# Tuning a minibinder against the ribonuclease P protein

The target is the protein component of ribonuclease P, the enzyme that trims precursor tRNAs, from a Planctomycetota bacterium. The site spans a set of beta strands and the arginine-rich helices and loops around them.

Target sequence: MPSSRFTFGAEDRLKGRTAFSEVHAGRTRRESGPLLLYALPNGLDRLRLGLSVGRRCGNAVRRNRLKRLLRETFRLNRGSWPVGYDLLVVVRPHEELSLAAYATHLESAIQRLDETWRKRSRKPTTPPTDDPSPPAA

Starting minibinder, 90 residues: GIERIIEMAIEFLSGKPDNPELVKLKTELIKLLKDFEDGKISLDNALDELDTILSSIYEALVDTGEDEEFMAIYPEVIKAFMRIIGDMNQ

Computed backbone of the complex, before any changes:
């Protein structure tokens, strides 16, 4: 996996490769409005959130505000969303939206990612899971 | 630690000399590493700055279609990135 210019040990490749290969499959990426989402099944009964807000989104004050708005949106709405994923939310440059608009975008992308992972579990092309995302068979 | 993550990102960006935005981000990583090693920036502040730089790298790589290359080649970087930015779950 790493080139000769990037010095990873063999154990790093094996462990990172397993988790990373699922994310790297690229089939887990969905976009809604200014948000680009990746999801990796986490085997838990909850969602975990990561945010990526680059400098194209604005200065530090604006980036911290966007992070706060998205964290609040997540906290307020996660109870109604499919669980069992580690989510990476990449925020693209945009004019600030309402909490409700962010919630709509997150929900749209999360539902589509959940559908993708559930279908992948039912029609495996590589090592499948035994169950779809909740509810389990 | 954090030095390893910064070094791996620098190495990745060293392979992208033709993209001015990535060259600038590489320069910022080099400065961050020096400031951290010199004790000019706390670990918490260094992690916050690194989060911003990695986010900007990812943003630029999405534009060029190279984001999946970054995610595939740097498993340790990706795991550390997800851990750093995923702390809201609690």
């Amino acid at each position: 996996m790493p080139s000769s210019r990037f010095t990873f040990g063999a154990e790093d490749r094996l462990k990172g490769r397993t988790a990373f290969s699922e994310v790297h499959a690229g089939r887990t990426r969905r976009e809604s409005g200014p948000l680009l989402l990746y999801a990796l099944p986490n085997g838990l009964d909850r969602l975990r959130l990561g945010l990526s807000v680059g400098r194209r989104c604005g200065n530090a004050v604006r980036r911290n505000r966007l992070k706060r708005l998205l964290r609040e949106t997540f906290r307020l709405n996660r109870g109604s969303w499919p669980v069992g994923y580690d989510l990476l939310v990449v925020v693209r440059p945009h004019e600030e939206l309402s909490l409700a608009a962010y919630a709509t975008h997150l929900e749209s992308a999360i539902q589509r990612l959940d559908e993708t992972w559930r279908k992948r579990s039912r029609k495996p092309t590589t090592p499948p899971t035994d169950d779809p995302s909740p509810p389990a068979a | 630690g954090i030095e390893r993550i910064i070094e791996m990102a620098i190495e990745f960006l060293s392979g992208k000399p033709d993209n001015p935005e990535l060259v600038k981000l590489k320069t910022e990583l080099i400065k961050l590493l020096k400031d951290f090693e010199d004790g000019k920036i706390s670990l918490d502040n260094a992690l916050d700055e690194l989060d911003t730089i990695l986010s900007s790298i990812y943003e630029a790589l999405v534009d060029t279609g190279e984001d999946e290359e970054f995610m595939a080649i740097y498993p340790e970087v990706i795991k550390a990135f997800m851990r750093i930015i995923g702390d809201m779950n609690q």

All structures and outcomes here are a model's predictions, not verified by measurement. Each mutant makes one or two swaps in the binder and is compared with the reference, the best design so far. Residues belong to the binder unless marked as the target's.

## 1. Ser56Asn

Ser56, in helix 3, hydrogen-bonds to the backbone of target Arg55. Could Ser56Asn boost affinity?

Result: No, predicted binding falls. The model finds no convincing placement for the binder; perhaps the larger amide fits poorly against that backbone.

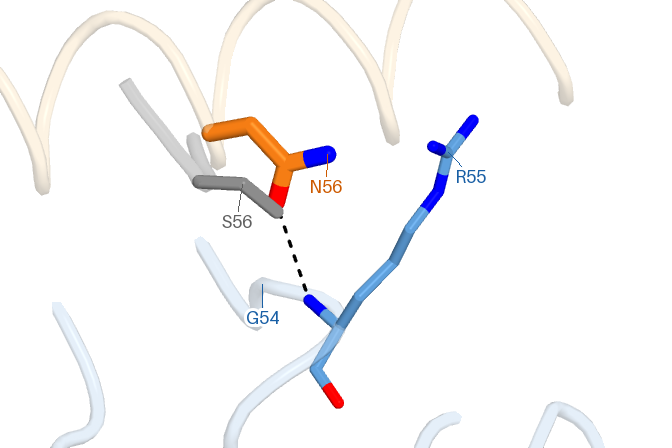
Ser56Asn beside target Gly54 and Arg55, with the old side chain gray, the new one orange and target residues blue. Only one of the repeated predictions is pictured each time, with dashes for its possible hydrogen bonds; only those that persist from model to model count as bonds in the text.

## 2. Glu28Trp

Glu28, in helix 2, forms a salt bridge with target Arg55. What does Glu28Trp mean for binding?

Result: Greatly reduced binding is predicted. No reliable complex emerges, plausibly because a bulky, neutral ring cannot replace the charge pairing.

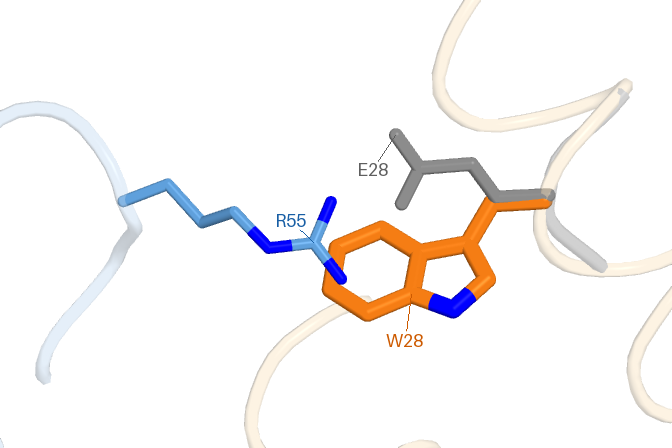
Glu28Trp overlaid on the reference pose, near target Arg55.

## 3. Tyr74Met

Tyr74 sits in a loop, without a lasting target contact. Does Tyr74Met help or harm?

Result: It harms predicted binding. The docking becomes uncertain, and the contacts do not explain why.

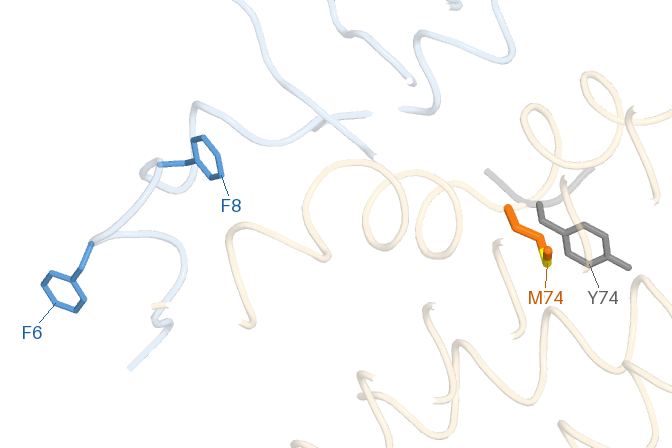
Tyr74Met with target Phe6 and Phe8.

## 4. Ile53Tyr

Ile53, in helix 3, only grazes target Arg55. What would you expect from Ile53Tyr?

Result: A decline in modelled binding. There is no dependable structure to inspect, but the larger ring may disturb the binder's own packing.

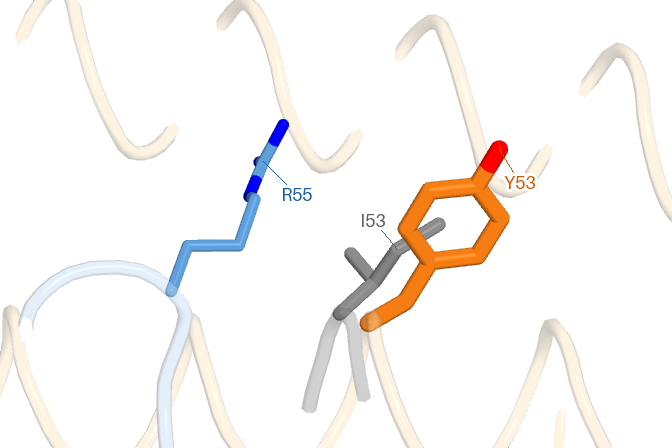
Ile53Tyr near target Arg55.

## 5. Tyr58Glu and Asp67Thr

Tyr58, in helix 3, rests against target Tyr38 and Val90, hydrogen-bonding to the former. Asp67, in helix 4, pairs with target Arg29. Could Tyr58Glu with Asp67Thr strengthen binding?

Result: No, predicted binding drops sharply. The binder has no clear placement. Losing the ring, the salt bridge or both could be responsible.

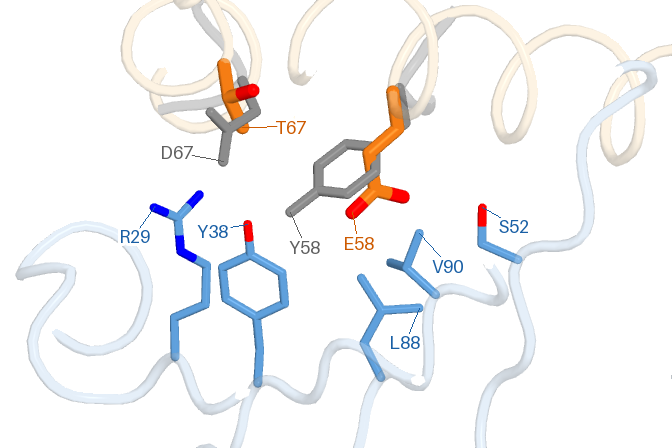
Tyr58Glu and Asp67Thr overlaid on the reference pose, near target Arg29, Tyr38 and Val90.

## 6. Asp67Glu

Asp67Glu lengthens the acid that pairs with target Arg29. What is the consequence for binding?

Result: Predicted binding is about level, so the reference stays. The binder shifts and Glu67 only brushes that arginine, suggesting the salt bridge contributes little.

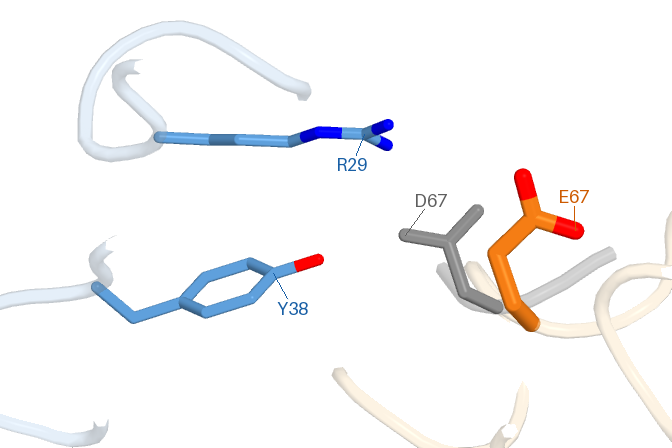
Asp67Glu with target Arg29 and Tyr38.

## 7. Met71Tyr and Ala72Thr

In helix 4, Met71 lightly touches target Val23 and Leu88, while Ala72 lies against target Phe20 and His24. Do Met71Tyr and Ala72Thr help or harm?

Result: Neither, really, in the model, and neither is kept. In a shifted pose, Tyr71 meets target Tyr38 and Leu88 while Thr72 has no regular partner, so gain and loss may cancel.

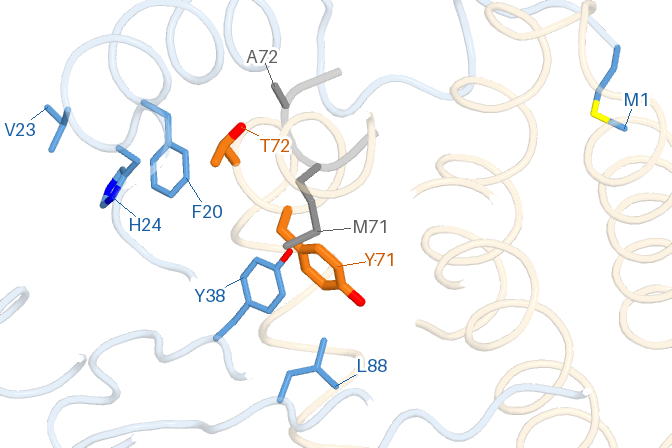
Met71Tyr and Ala72Thr among target Phe20, Val23, His24, Tyr38 and Leu88.

## 8. Ser56Asp and Ile85Ser

Ser56 bonds to the backbone of target Arg55, and Ile85, in helix 5, covers target Gly50. What would you anticipate from Ser56Asp with Ile85Ser?

Result: A predicted improvement, and both swaps enter the reference. Asp56 keeps the backbone bond and adds packing and a salt bridge with target Arg55; Ser85 makes no persistent contact. The binder moves, separating Glu49 from that arginine and costing Tyr58 its hydrogen bond and its contact with target Val90. The new charge pair may explain the gain, though neither swap is tested alone.

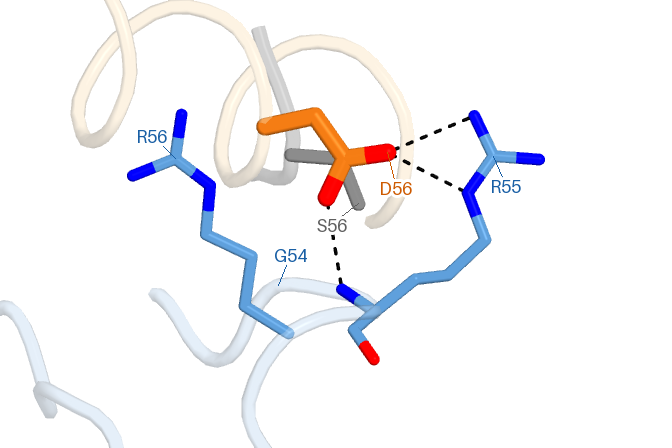
Ser56Asp beside target Gly54, Arg55 and Arg56.

## 9. Ile73Leu

Ile73, in helix 4, has no consistent partner on the target. Could Ile73Leu boost affinity?

Result: Yes, predicted binding rises greatly, making this the reference. The pose changes, but Leu73 also lacks a partner, so its contacts offer no explanation. Leucine may suit the helix or its packing better.

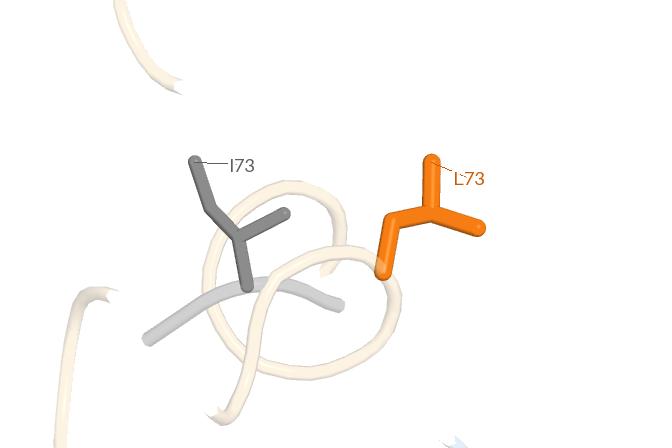
Ile73Leu, with the old binder overlaid on the new pose and no target residue close enough to draw.

## 10. Glu28Gln and Asp56Thr

Glu28 and Asp56 both form salt bridges with target Arg55. How do Glu28Gln and Asp56Thr affect binding?

Result: Computed binding is much weaker. Both new residues hydrogen-bond to the arginine, but the bridges vanish, and Phe81 leaves target Leu51 as the binder shifts. Hydrogen bonds alone seem a poor substitute for charge here.

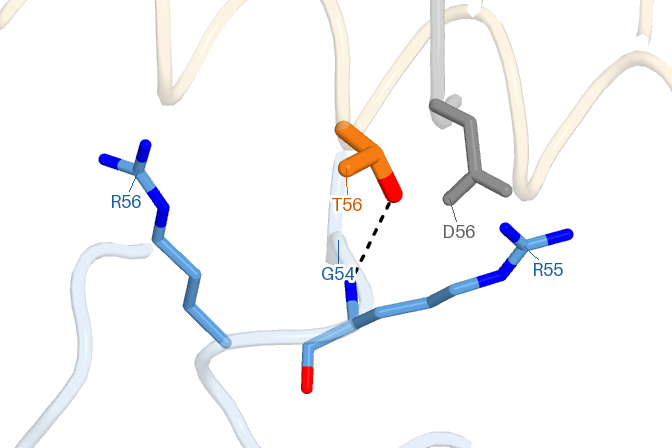
Asp56Thr beside target Gly54, Arg55 and Arg56.

## 11. Ser55Asn and Glu76Thr

Ser55, in helix 3, nestles against target Ser52 and Val53, bonding to the latter's backbone. Glu76, in helix 5, has no stable contact. Do Ser55Asn and Glu76Thr help or harm?

Result: They harm predicted binding badly. Asn55 hydrogen-bonds to target Ser52 and Gly54, and Tyr58 gains contacts, but Glu59, Val62 and Asp67 lose interactions. The larger residue may push the binder out of position, although Glu76Thr could contribute.

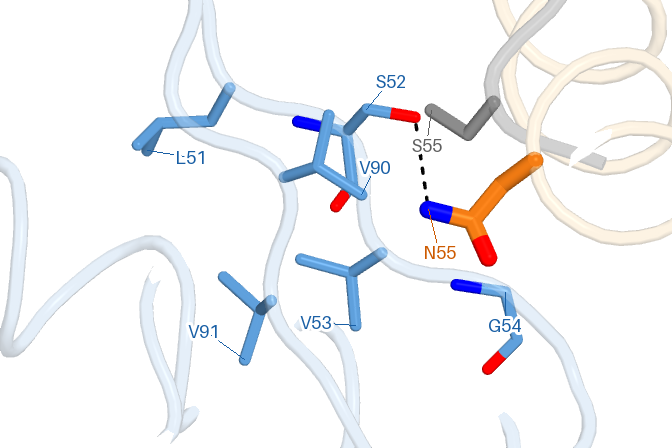
Ser55Asn with target Ser52, Val53 and Gly54.

## 12. Pro75Gln

Pro75, in helix 5, makes no sustained target contact. What would you expect from Pro75Gln?

Result: A steep predicted decline. The model cannot place the binder reliably. Proline's rigid ring may help shape the start of this helix.

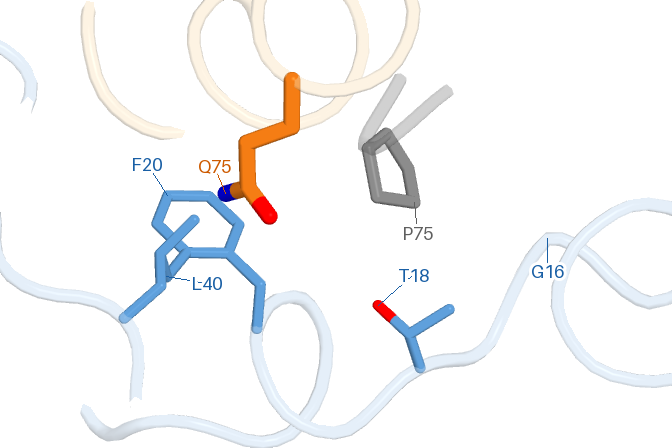
Pro75Gln overlaid on the reference pose, near target Thr18, Phe20 and Leu40.

## 13. Ser55Glu

Ser55 lies against target Ser52 and Val53. Could Ser55Glu tighten binding?

Result: No, it is predicted to weaken binding severely. No trustworthy complex forms. As with asparagine, the side chain may be too large for this spot.

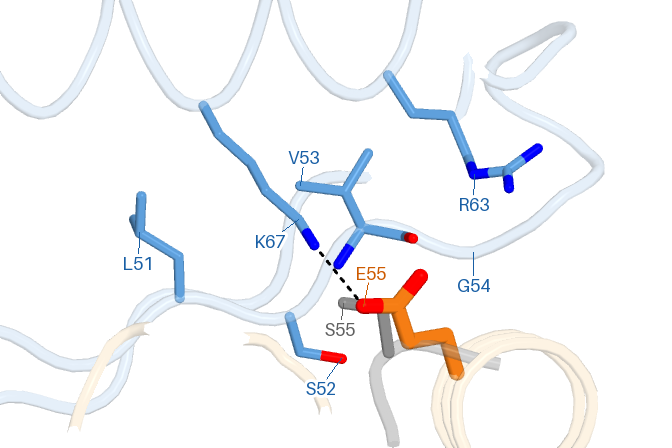
Ser55Glu among target Ser52, Val53, Arg63 and Lys67.

## 14. Asp67Phe

Asp67 now bridges to target Arg29 and both touches and hydrogen-bonds to target Tyr38. What does Asp67Phe do to binding?

Result: Predicted binding is greatly enhanced, and this becomes the reference. Phe67 settles against target Tyr38 and Leu88. In the adjusted pose, Glu68 meets target Gly26 and forms a salt bridge with target Arg27. This largely nonpolar patch apparently suits a ring better than either acid.

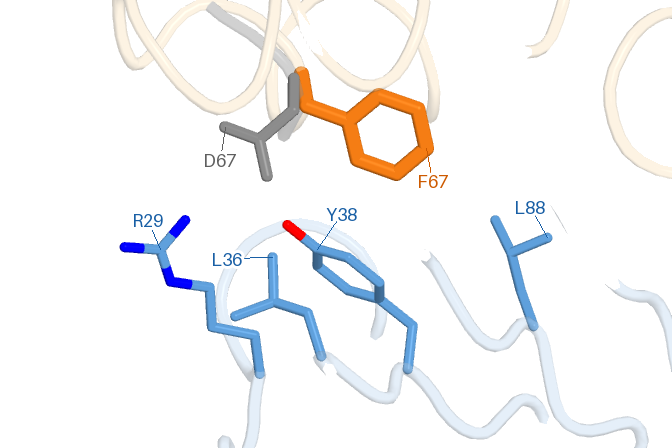
Asp67Phe with target Arg29, Leu36, Tyr38 and Leu88.

## 15. Glu21Tyr and Glu68Trp

Glu21, in helix 2, pairs with target Arg56, and Glu68, in helix 4, with target Arg27. Do Glu21Tyr and Glu68Trp help or harm?

Result: They do great harm to modelled binding. Tyr21 only skims its arginine, while Trp68 lies across target Tyr38, Ala39, Leu40 and Leu88. The binder shifts: Glu59 and Asp63 lose bridges to target Arg56, and Phe67 leaves target Leu88. The added packing probably cannot repay those losses.

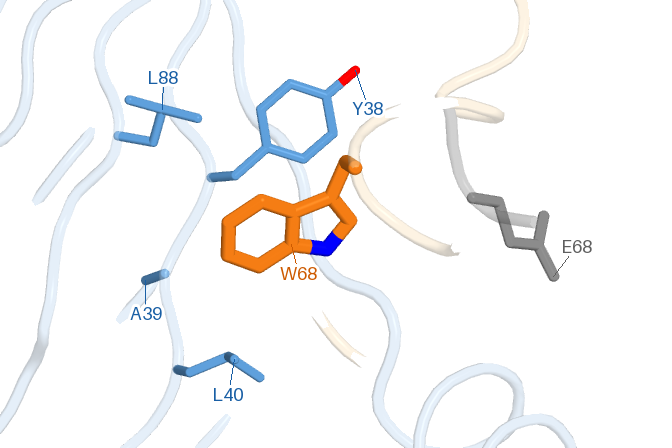
Glu68Trp near target Tyr38, Ala39, Leu40 and Leu88, with the old binder overlaid on the new pose.

## 16. Pro75Glu

In the current reference, Pro75 rests on target Glu22. What would you anticipate from Pro75Glu?

Result: A large predicted decline. Glu75 finds no lasting partner, and Asp63, Phe67 and Glu68 lose contacts as the pose changes. Charge repulsion is possible, but neutral glutamine also fares badly, pointing to the loss of proline's shape.

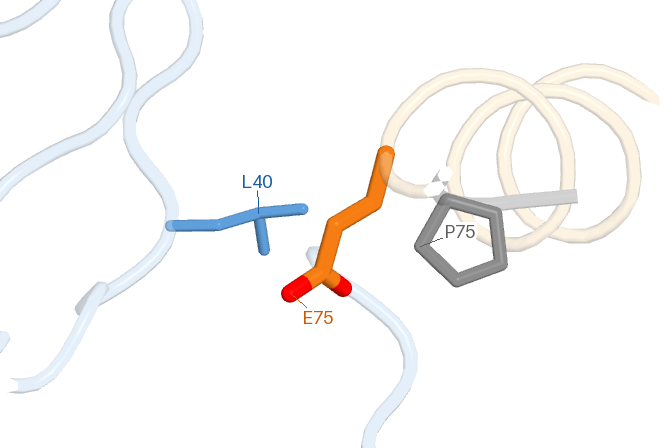
Pro75Glu near target Leu40, with the old binder overlaid on the new pose.

## 17. Glu28Ile and Asp87Glu

Glu28 pairs with target Arg55, while the loop residue Asp87 bonds backbone to backbone with target Leu49. Could Glu28Ile with Asp87Glu boost affinity?

Result: No, predicted binding falls steeply, and the docking is unresolved. Losing the acid at 28 would fit the other mutants there, but Asp87Glu may share the blame.

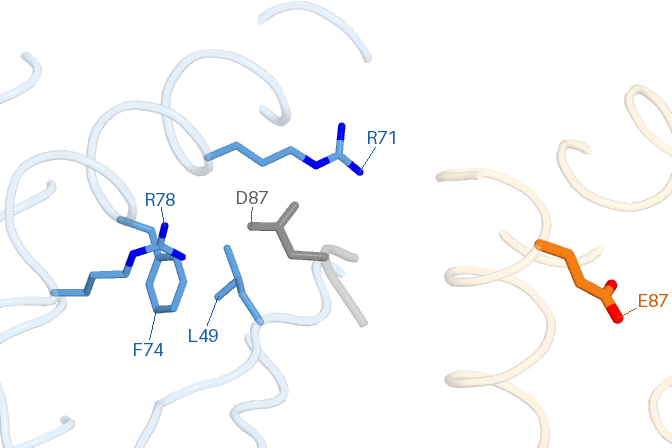
Asp87Glu overlaid on the reference pose, near target Leu49, Arg71, Phe74 and Arg78.

## 18. Met82Tyr

Met82, in helix 5, fits among target Leu49, Gly50, Asp86, Leu87 and Leu88. What is the binding consequence of Met82Tyr?

Result: Strongly reduced binding is predicted. Tyr82 hydrogen-bonds to the backbone of target Leu87 but keeps its packing only with target Leu49 and Gly50. Asp63 and Glu68 lose salt bridges as the binder moves. A rigid ring probably fits less well than flexible methionine.

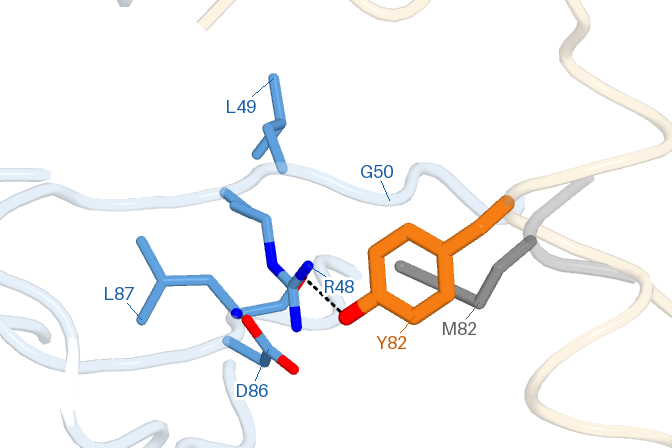
Met82Tyr near target Leu49, Gly50, Asp86 and Leu87, with the old binder overlaid on the new pose.

## What this target wants

The best design is mutant 14, which carries Ser56Asp, Asp67Phe, Ile73Leu and Ile85Ser. It is predicted to bind far better than the start, with a confidently modelled interface.

Final sequence: GIERIIEMAIEFLSGKPDNPELVKLKTELIKLLKDFEDGKISLDNALDELDTILSDIYEALVDTGEFEEFMALYPEVIKAFMRISGDMNQ

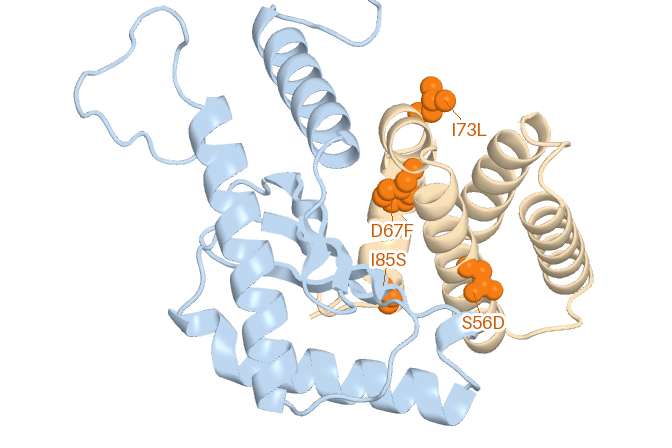
The final complex, with the target pale blue, the binder pale orange and side chains that differ from the start as orange spheres.

The predictions favor acids facing the target's basic residues: Glu28 and Asp56 for target Arg55; Glu21, Glu59 and Asp63 for target Arg56; Asp51 for target Lys67; and Glu68 for target Arg27.

Over the strands, they favor nonpolar side chains. Val62, Phe67 and Met71 gather around target Tyr38, while Phe81 and a flexible Met82 cover target Leu88 and its neighbors. They also prefer a small serine at 55, proline at 75 and leucine at 73, even though that leucine holds no target contact.

The swaps to avoid, by these predictions, are those that remove acids facing target Arg55 and Arg56, enlarge Ser55, put tyrosine at 53 or 82, or disturb Tyr74 and Pro75. A new contact needs to be weighed against what the rest of the interface loses.